# An antibody against a YgiT-type zinc finger protein

A methionine near the tip of the target chain lies against both chains of our antibody Fv. The target is a YgiT-type zinc finger domain-containing protein from Eubacteriales.

Target: MCMYCKNDKYKESTTTHVVNYKNCIIVVKNVPCLECEQCGEKYYSDAVVEKLERIVESVKKLMQEIAVVDYAMTA

Starting antibody: VH: QVQLQESGAGLVKPSETLSLTCGVAGGSVSFRTWSWIRQPPGKGLEWIGEINFFGNTHYNPSLKSRVTISVDTSKSQFSLKLSSVTAADTAVYYCARALSAGPDGRGLGYWGQGTLVTVSS VL: DIQMTQSPSILSASVGDRVTITCRASQSISHYLAWYQQKPGKAPTLVIYDASTLQSGVPSRFSGTESGTEFTLTISSLQPDDFATYYCQQHYGLPFTFGQGTKLEIK

Here is the predicted structure of the unmutated complex.
């Protein structure tokens, strides 16, 4: 059940997540999420969060001003 | 292992702004919902508010527009500002994170140690 | 706001006792109820979430049940480490309110 609108139906969706880290902008495309069908609130699974953390940590090492990566890439 | 630690001034004068930060280790601030809770000495717990990974905030109406919660991804921190404080705002302040990122498992699974903020002239 | 009313406010018990603490919601909150344990000078720790799911690392003597709007935390055989204050919190509707607490004291 959605925390904010109480709807019990979700759709599987994707989203773009942007992380600002000091002088680096990291854009992760096609991140899997659950989206509330009524209010559009998005939720990640814990597995998705863990992979996002790995992706961001590996991309930070490249020391680039902006990086655009796909969630499907191997971290 | 996710670890949370509150920091900030322990003494604030009435009418001024209480300002705290929560340092996050062992995880990213960008992918979770982060909460502030307070407890006046000898009293119960009060939920202050939260900020989600989109930057959307939800605040306890009892605190109304006095509360601002924000995230600094560069420093792996999130913060609380509570304006126009009075003696009633004296409390131990905790930062916390929900157990799960998903719509279930909503319990606050991770807490900082707490920091006492005293409002006194 | 959803009010959470705990009873009793203070509970005196002996090691080995079976104890129950009750939390009642002012409206239906489904299973969105958590229980926390707090020892003096320490942060709360999560005991039960989703009304009945035991948090990792919590002893199996702790359990949670629900019936309508009434939620119960049970400790089947009280241990010295269990003397603390217990809070319920609902996560059904904003603001996510706590009960006023139950202090579990040694008899």
């Amino acid at each position: 059940m959605c925390m904010y609108c109480k709807n019990d139906k979700y759709k599987e969706s994707t989203t773009t997540h942007v992380v600002n880290y000091k002088n680096c902008i990291i854009v992760v495309k096609n991140v899997p999420c659950l989206e509330c069908e009524q209010c559009g609130e998005k939720y990640y699974s814990d597995a998705v969060v863990e992979k996002l953390e790995r992706i961001v940590e590996s991309v930070k090492k490249l020391m680039q001003e902006i990086a655009v990566v796909d969630y499907a890439m191997t971290a | 292992q996710v670890q949370l630690q509150e920091s900030g001034a322990g003494l604030v004068k009435p009418s001024e702004t209480l300002s705290l930060t929560c340092g996050v280790a062992g995880g990213s601030v960008s992918f979770r919902t982060w909460s502030w809770i307070r407890q006046p000495p000898g009293k119960g717990l009060e939920w202050i508010g939260e900020i989600n990974f989109f930057g959307n905030t939800h605040y306890n109406p009892s605190l109304k527009s006095r509360v601002t919660i924000s995230v600094d991804t560069s420093k792996s921190q999130f913060s609380l500002k509570l304006s126009s404080v009075t003696a009633a705002d004296t409390a131990v302040y905790y930062c916390a994170r929900a157990l799960s990122a998903g719509p279930d498992g909503r319990g606050l699974g991770y807490w900082g140690q707490g920091t006492l903020v005293t409002v006194s002239s | 706001d959803i009010q959470m009313t705990q009873s009793p406010s203070i509970l005196s018990a002996s090691v080995g006792d079976r104890v129950t603490i009750t939390c009642r919601a002012s409206q239906s909150i489904s299973h969105y109820l958590a229980w926390y344990q707090q020892k003096p000078g320490k942060a709360p720790t999560l005991v039960i979430y989703d009304a009945s799911t035991l948090q990792s690392g919590v002893p199996s003597r702790f359990s949670g049940t629900e019936s309508g709007t009434e939620f119960t935390l049970t400790i089947s055989s009280l241990q010295p480490d269990d003397f603390a204050t217990y809070y319920c919190q609902q996560h059904y509707g904003l603001p996510f309110t706590f009960g006023q607490g139950t202090k579990l004291e040694i008899k």

Antibody residues carry HC or LC, for heavy or light chain, and unprefixed residues are the target's. Numbering is sequential along each chain. All structures and outcomes here come from computation, not experiment. Each mutant is built on the current lead and compared with it, and only improvements are kept.

## CDR-H3 and the target's N-terminus

HC Ala98, in CDR-H3, has no lasting contact with the target. Can you tell me whether HC Ala98→Arg improves affinity?

Result: Yes, predicted affinity improves, and this mutant becomes the current lead. The arginine rests against Met3, so its longer reach probably helps. The backbone of HC Ala101 also switches its hydrogen bond from Asp46 to the Tyr44 backbone.

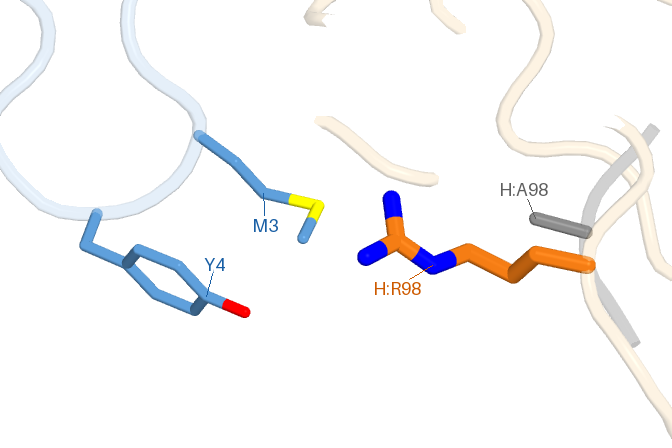
HC Ala98→Arg beside Met3 and Tyr4, with the old side chain gray, the new one orange and target residues blue. Throughout, dashed lines are the polar contacts of just the one model drawn; the description keeps to bonds found in a majority of the models.

Now take the charge off that Met3 contact. In brief, what should HC Arg98→Leu do to binding?

Result: It is expected to have no effect, so arginine stays. Leucine also reaches Met3, suggesting that nonpolar contact matters more here than charge.

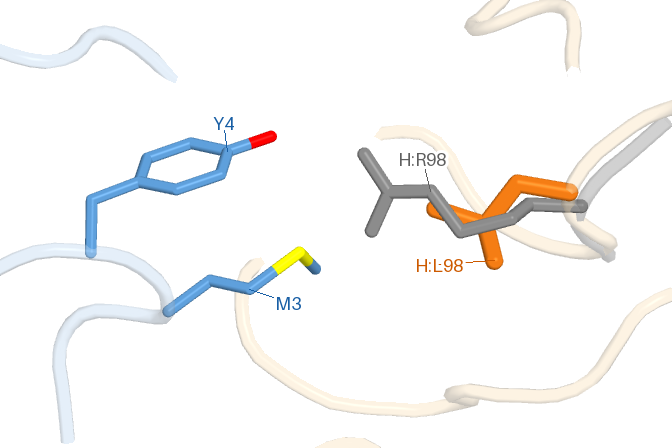
HC Arg98→Leu beside Met3 and Tyr4.

## The heavy-chain loops along the strands and helix

HC Ser30, in CDR-H1, touches Val19 and hydrogen-bonds to His17 through its own backbone. Does HC Ser30→Leu weaken or strengthen binding?

Result: Neither; modelled binding is steady. Leucine meets Val19, Tyr21 and Val56 but gives up the His17 bond, perhaps an even trade.

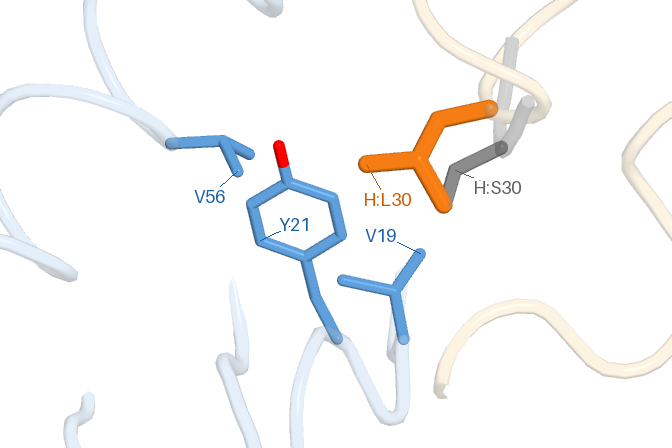
HC Ser30→Leu with Val19, Tyr21 and Val56.

HC Phe54, in CDR-H2, leans on Lys42. How does adding a hydroxyl, HC Phe54→Tyr, change affinity?

Result: The prediction leaves it about unchanged. Tyrosine touches Glu41 and Lys42, hydrogen-bonding to the former and to the latter's backbone. These bonds may only repay the cost of shedding water.

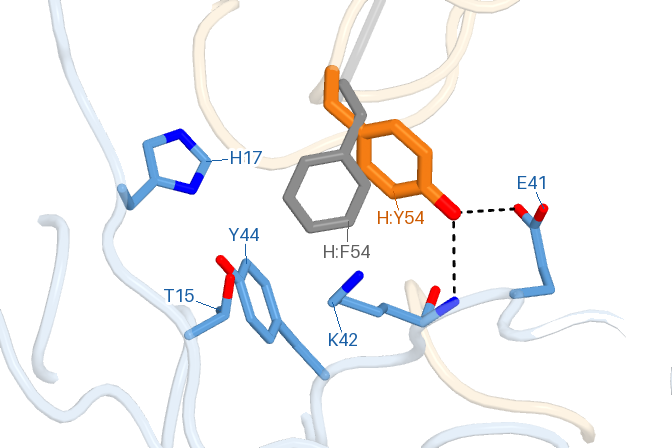
HC Phe54→Tyr among Thr15, His17, Glu41, Lys42 and Tyr44.

In CDR-H3, HC Ala101 lies against Tyr44, their backbones hydrogen-bonded. Does HC Ala101→Val weaken the interaction?

Result: No, the computed interaction is essentially unaffected. Valine keeps both contacts, and its extra methyl groups find no new partner.

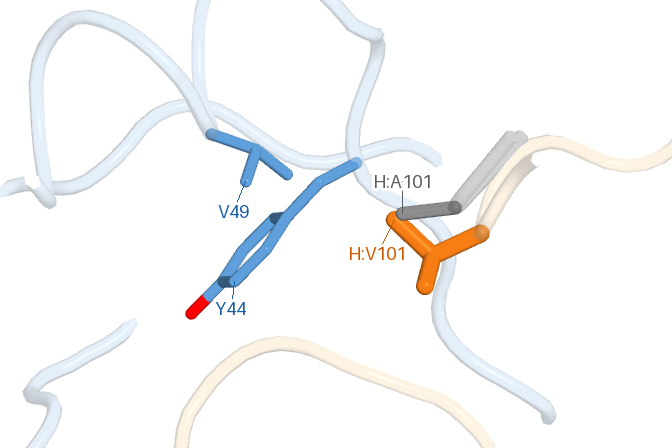
HC Ala101→Val near Tyr44 and Val49.

HC Gly27, in CDR-H1, only grazes Glu53. Any binding penalty from HC Gly27→Ser?

Result: None is predicted, and no bonus either. Serine likewise just brushes Glu53, probably too lightly to matter.

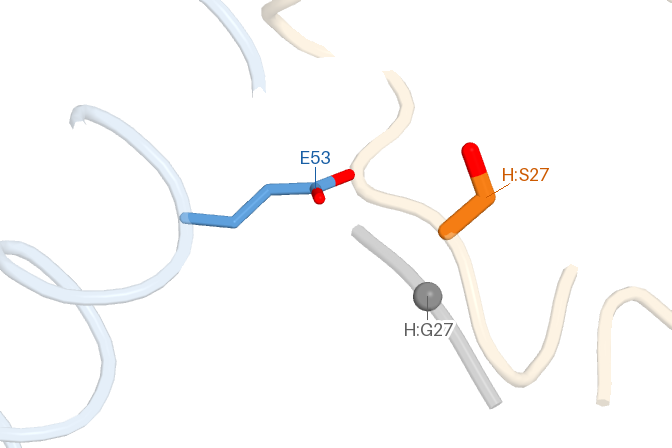
HC Gly27→Ser near Glu53.

In the same loop, HC Arg32 rests on Val49 of the target's helix. Would you say HC Arg32→Leu improves affinity?

Result: No, predicted affinity is steady. Leucine finds no stable contact. Elsewhere, HC Asn56 gains a hydrogen bond to Glu41, while HC Ser30 leaves Val19 and framework HC Thr73 loses its bond to the Asn20 backbone. The arginine's contact seems dispensable.

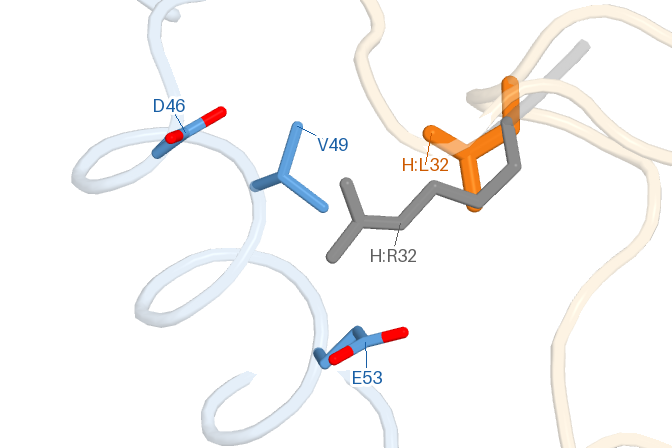
HC Arg32→Leu with Asp46, Val49 and Glu53.

## From the N-terminal loop to the helix

HC Arg106, in CDR-H3, hydrogen-bonds to the Met1 backbone and lies against Met3. What effect do you expect from HC Arg106→Met?

Result: It is expected to diminish binding. Methionine keeps the Met3 contact but cannot donate the hydrogen bond, and HC Ala101 leaves Tyr44 for Asp46. The contacts alone do not settle whether either change causes the drop.

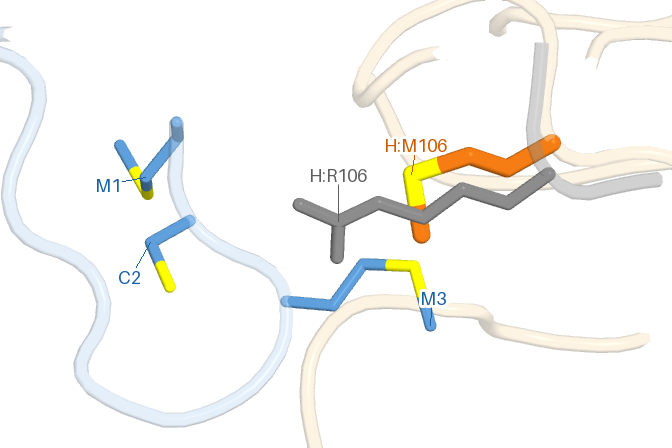
HC Arg106→Met beside Met1, Cys2 and Met3.

Return to HC Ser30, touching Val19 and bonded to His17. Does removing its side chain, HC Ser30→Gly, weaken or strengthen binding?

Result: Neither, by the prediction. Glycine loses Val19 but keeps the backbone bond to His17. With leucine also tolerated, side-chain size appears unimportant here.

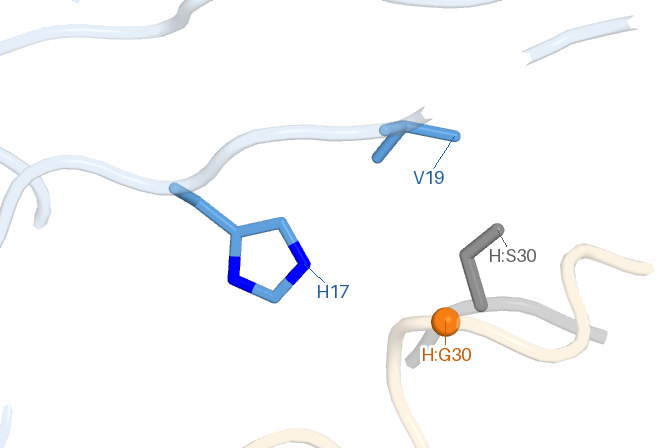
HC Ser30→Gly with His17 and Val19.

LC Leu94, in CDR-L3, sits against Tyr4. How does LC Leu94→Tyr change affinity?

Result: Modelled affinity stays about level. The new ring still meets Tyr4, and nearby hydrogen bonds rearrange, with HC Asn52 leaving Glu41 to replace HC Glu50 as Tyr4's partner. Either bulky side chain seems to serve.

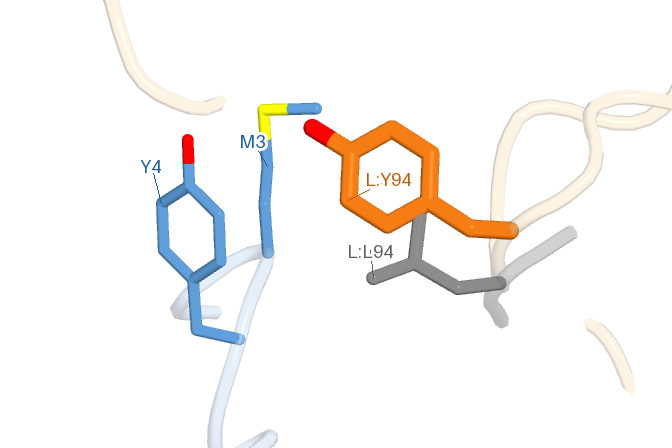
LC Leu94→Tyr beside Met3 and Tyr4.

Consider HC Arg32 on Val49 again. Does HC Arg32→Trp weaken the interaction?

Result: No, the predicted interaction hardly changes. Tryptophan covers Asp46 and Val49 and hydrogen-bonds to Glu53, while HC Ala101 shifts from Tyr44 to Asp46. Neither adding nor removing contacts at this position seems to count for much.

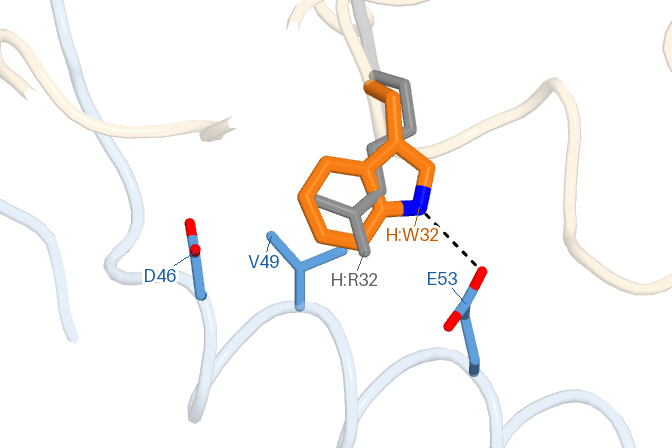
HC Arg32→Trp with Asp46, Val49 and Glu53.

## The strand from Glu41 to Tyr44

HC Phe53, in CDR-H2, sets its ring against His17 and Tyr44. Any binding penalty from HC Phe53→Pro?

Result: None; it is a large predicted bonus, and this mutant becomes the current lead. Proline touches only Tyr44. His17 gains a hydrogen bond from the HC Ser30 side chain, and HC Ala101 moves from Tyr44 to Asp46. Removing the bulky ring may relieve crowding around His17, and proline's restricted backbone may steady the loop.

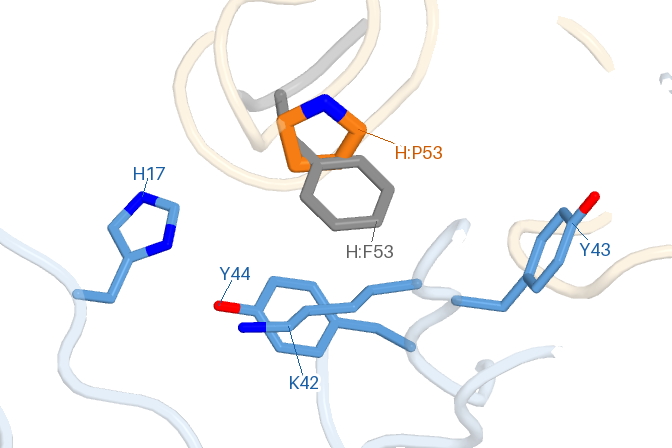
HC Phe53→Pro among His17, Lys42, Tyr43 and Tyr44.

HC Pro103, in CDR-H3, nestles against Tyr10 and Tyr43. Can anyone say whether HC Pro103→Ile improves affinity?

Result: No, computed affinity holds steady. Isoleucine meets both rings, although LC Tyr32 loses its hydrogen bond to the Met1 backbone. A nonpolar surface may be all these tyrosines need.

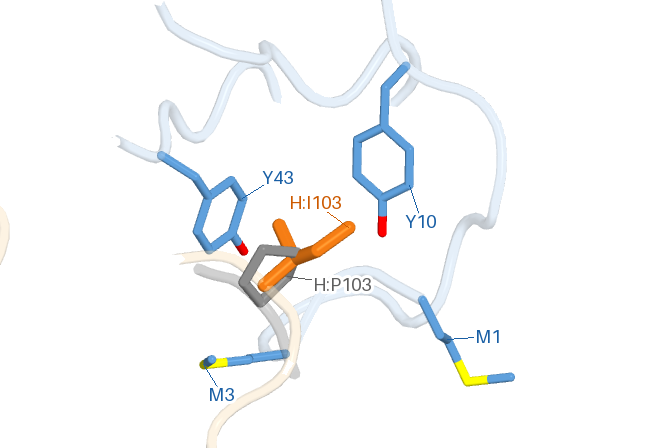
HC Pro103→Ile with Met1, Met3, Tyr10 and Tyr43.

HC Asn56, in CDR-H2, scarcely reaches Glu41. A short answer, please: what should HC Asn56→Ser do?

Result: It is expected to have no effect. Serine hydrogen-bonds to Glu41 and the light chain gains contacts with Tyr4 and Lys6, but HC Arg106 releases Met1 and Met3. The changes may cancel.

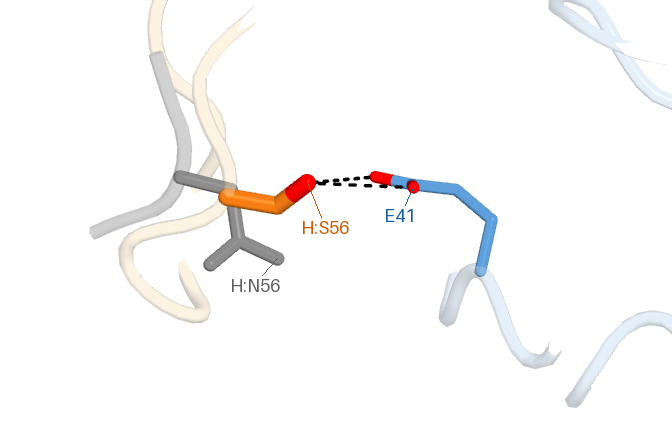
HC Asn56→Ser near Glu41.

## Around Met1 and Met3

HC Asp104, in CDR-H3, makes only glancing contact with Met1. Does HC Asp104→Tyr weaken or strengthen binding?

Result: Neither; predicted binding holds. Tyrosine merely skims Met1 and Met3, while HC Arg106 loses its hold on both. The position is probably too peripheral for a ring to help.

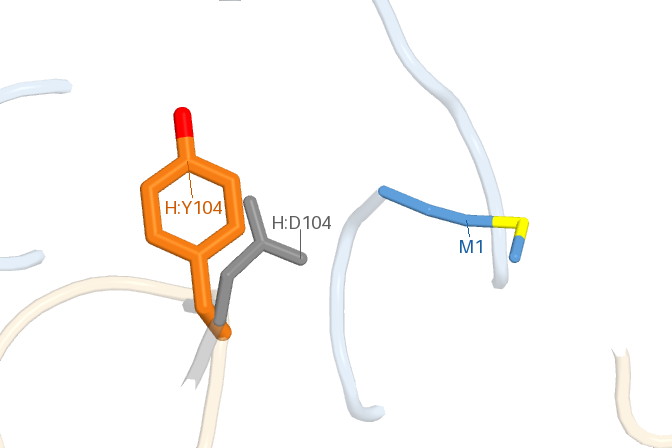
HC Asp104→Tyr near Met1.

LC Phe96, in CDR-L3, presses on Met3. How does LC Phe96→Ile change affinity?

Result: It probably leaves it unchanged, the model says. Isoleucine makes no lasting target contact, but the heavy chain may cover Met3 well enough alone.

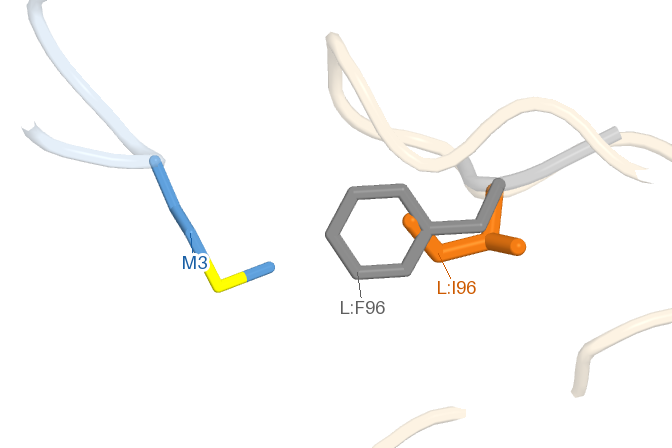
LC Phe96→Ile beside Met3.

In the current lead, HC Arg106 still bonds to the Met1 backbone and touches Met3. Does HC Arg106→Ile weaken the interaction?

Result: No, the modelled interaction is essentially unaffected. Yet isoleucine loses both contacts, and LC Tyr32 loses its Met1 bond too. A missing hydrogen bond therefore cannot by itself explain methionine's penalty. That mutant was built on an earlier lead, and the contacts leave the difference unexplained.

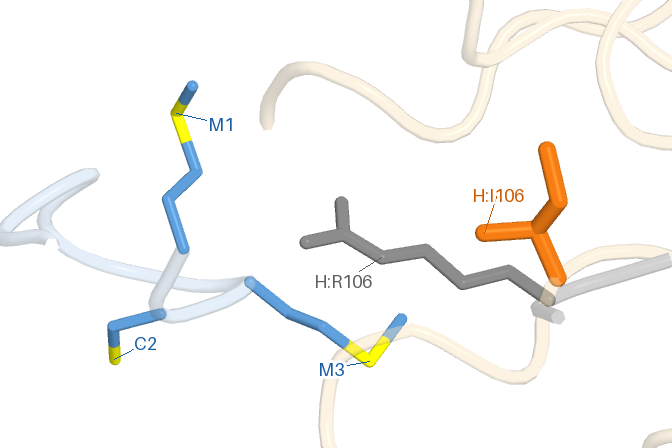
HC Arg106→Ile beside Met1, Cys2 and Met3.

## Between strand and helix

HC Phe31, in CDR-H1, sits among His17 and Val19 on a strand and Val49, Leu52, Glu53 and Val56 on the helix. Any binding penalty from HC Phe31→Tyr?

Result: Yes, a penalty is predicted, so phenylalanine stays. Tyrosine keeps every neighbour but Val19, HC Ser30 also loses Val19, and HC Ser28 no longer rests against Glu53. The hydroxyl probably fits poorly in this largely nonpolar pocket and nudges the loop.

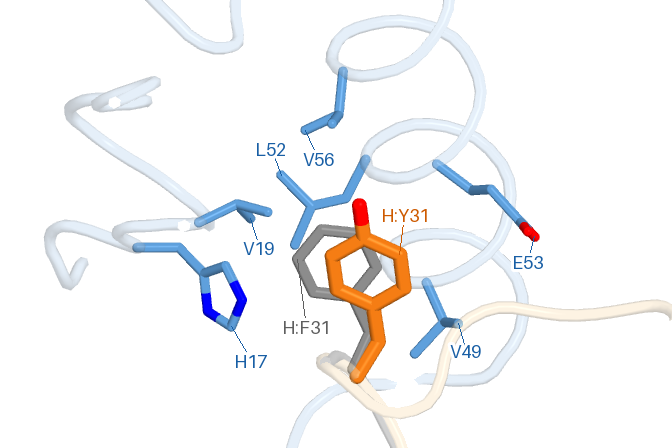
HC Phe31→Tyr among His17, Val19, Val49, Leu52, Glu53 and Val56.

## The whole interface

The best design of the series carries two mutations, HC Ala98→Arg and HC Phe53→Pro, and is predicted to bind far better than the start.

Final antibody: VH: QVQLQESGAGLVKPSETLSLTCGVAGGSVSFRTWSWIRQPPGKGLEWIGEINPFGNTHYNPSLKSRVTISVDTSKSQFSLKLSSVTAADTAVYYCARRLSAGPDGRGLGYWGQGTLVTVSS VL: DIQMTQSPSILSASVGDRVTITCRASQSISHYLAWYQQKPGKAPTLVIYDASTLQSGVPSRFSGTESGTEFTLTISSLQPDDFATYYCQQHYGLPFTFGQGTKLEIK

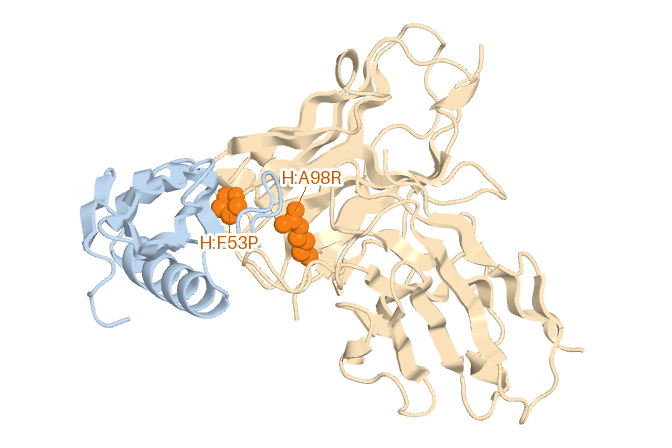
The final complex, with the target pale blue, the antibody pale orange and the side chains of HC Arg98 and HC Pro53 as orange spheres.

So what does this target want? The predictions favor phenylalanine at HC 31 between strand and helix, proline over phenylalanine at HC 53 against Tyr44, and a side chain at HC 98 long enough to reach Met3, whether arginine or leucine. They accept proline or isoleucine at HC 103 against Tyr10 and Tyr43, and leucine or tyrosine at LC 94 against Tyr4.

They give no clear reward for the extra contacts made at HC 30, HC 32 or HC 54, and they advise against tyrosine at HC 31 and methionine at HC 106.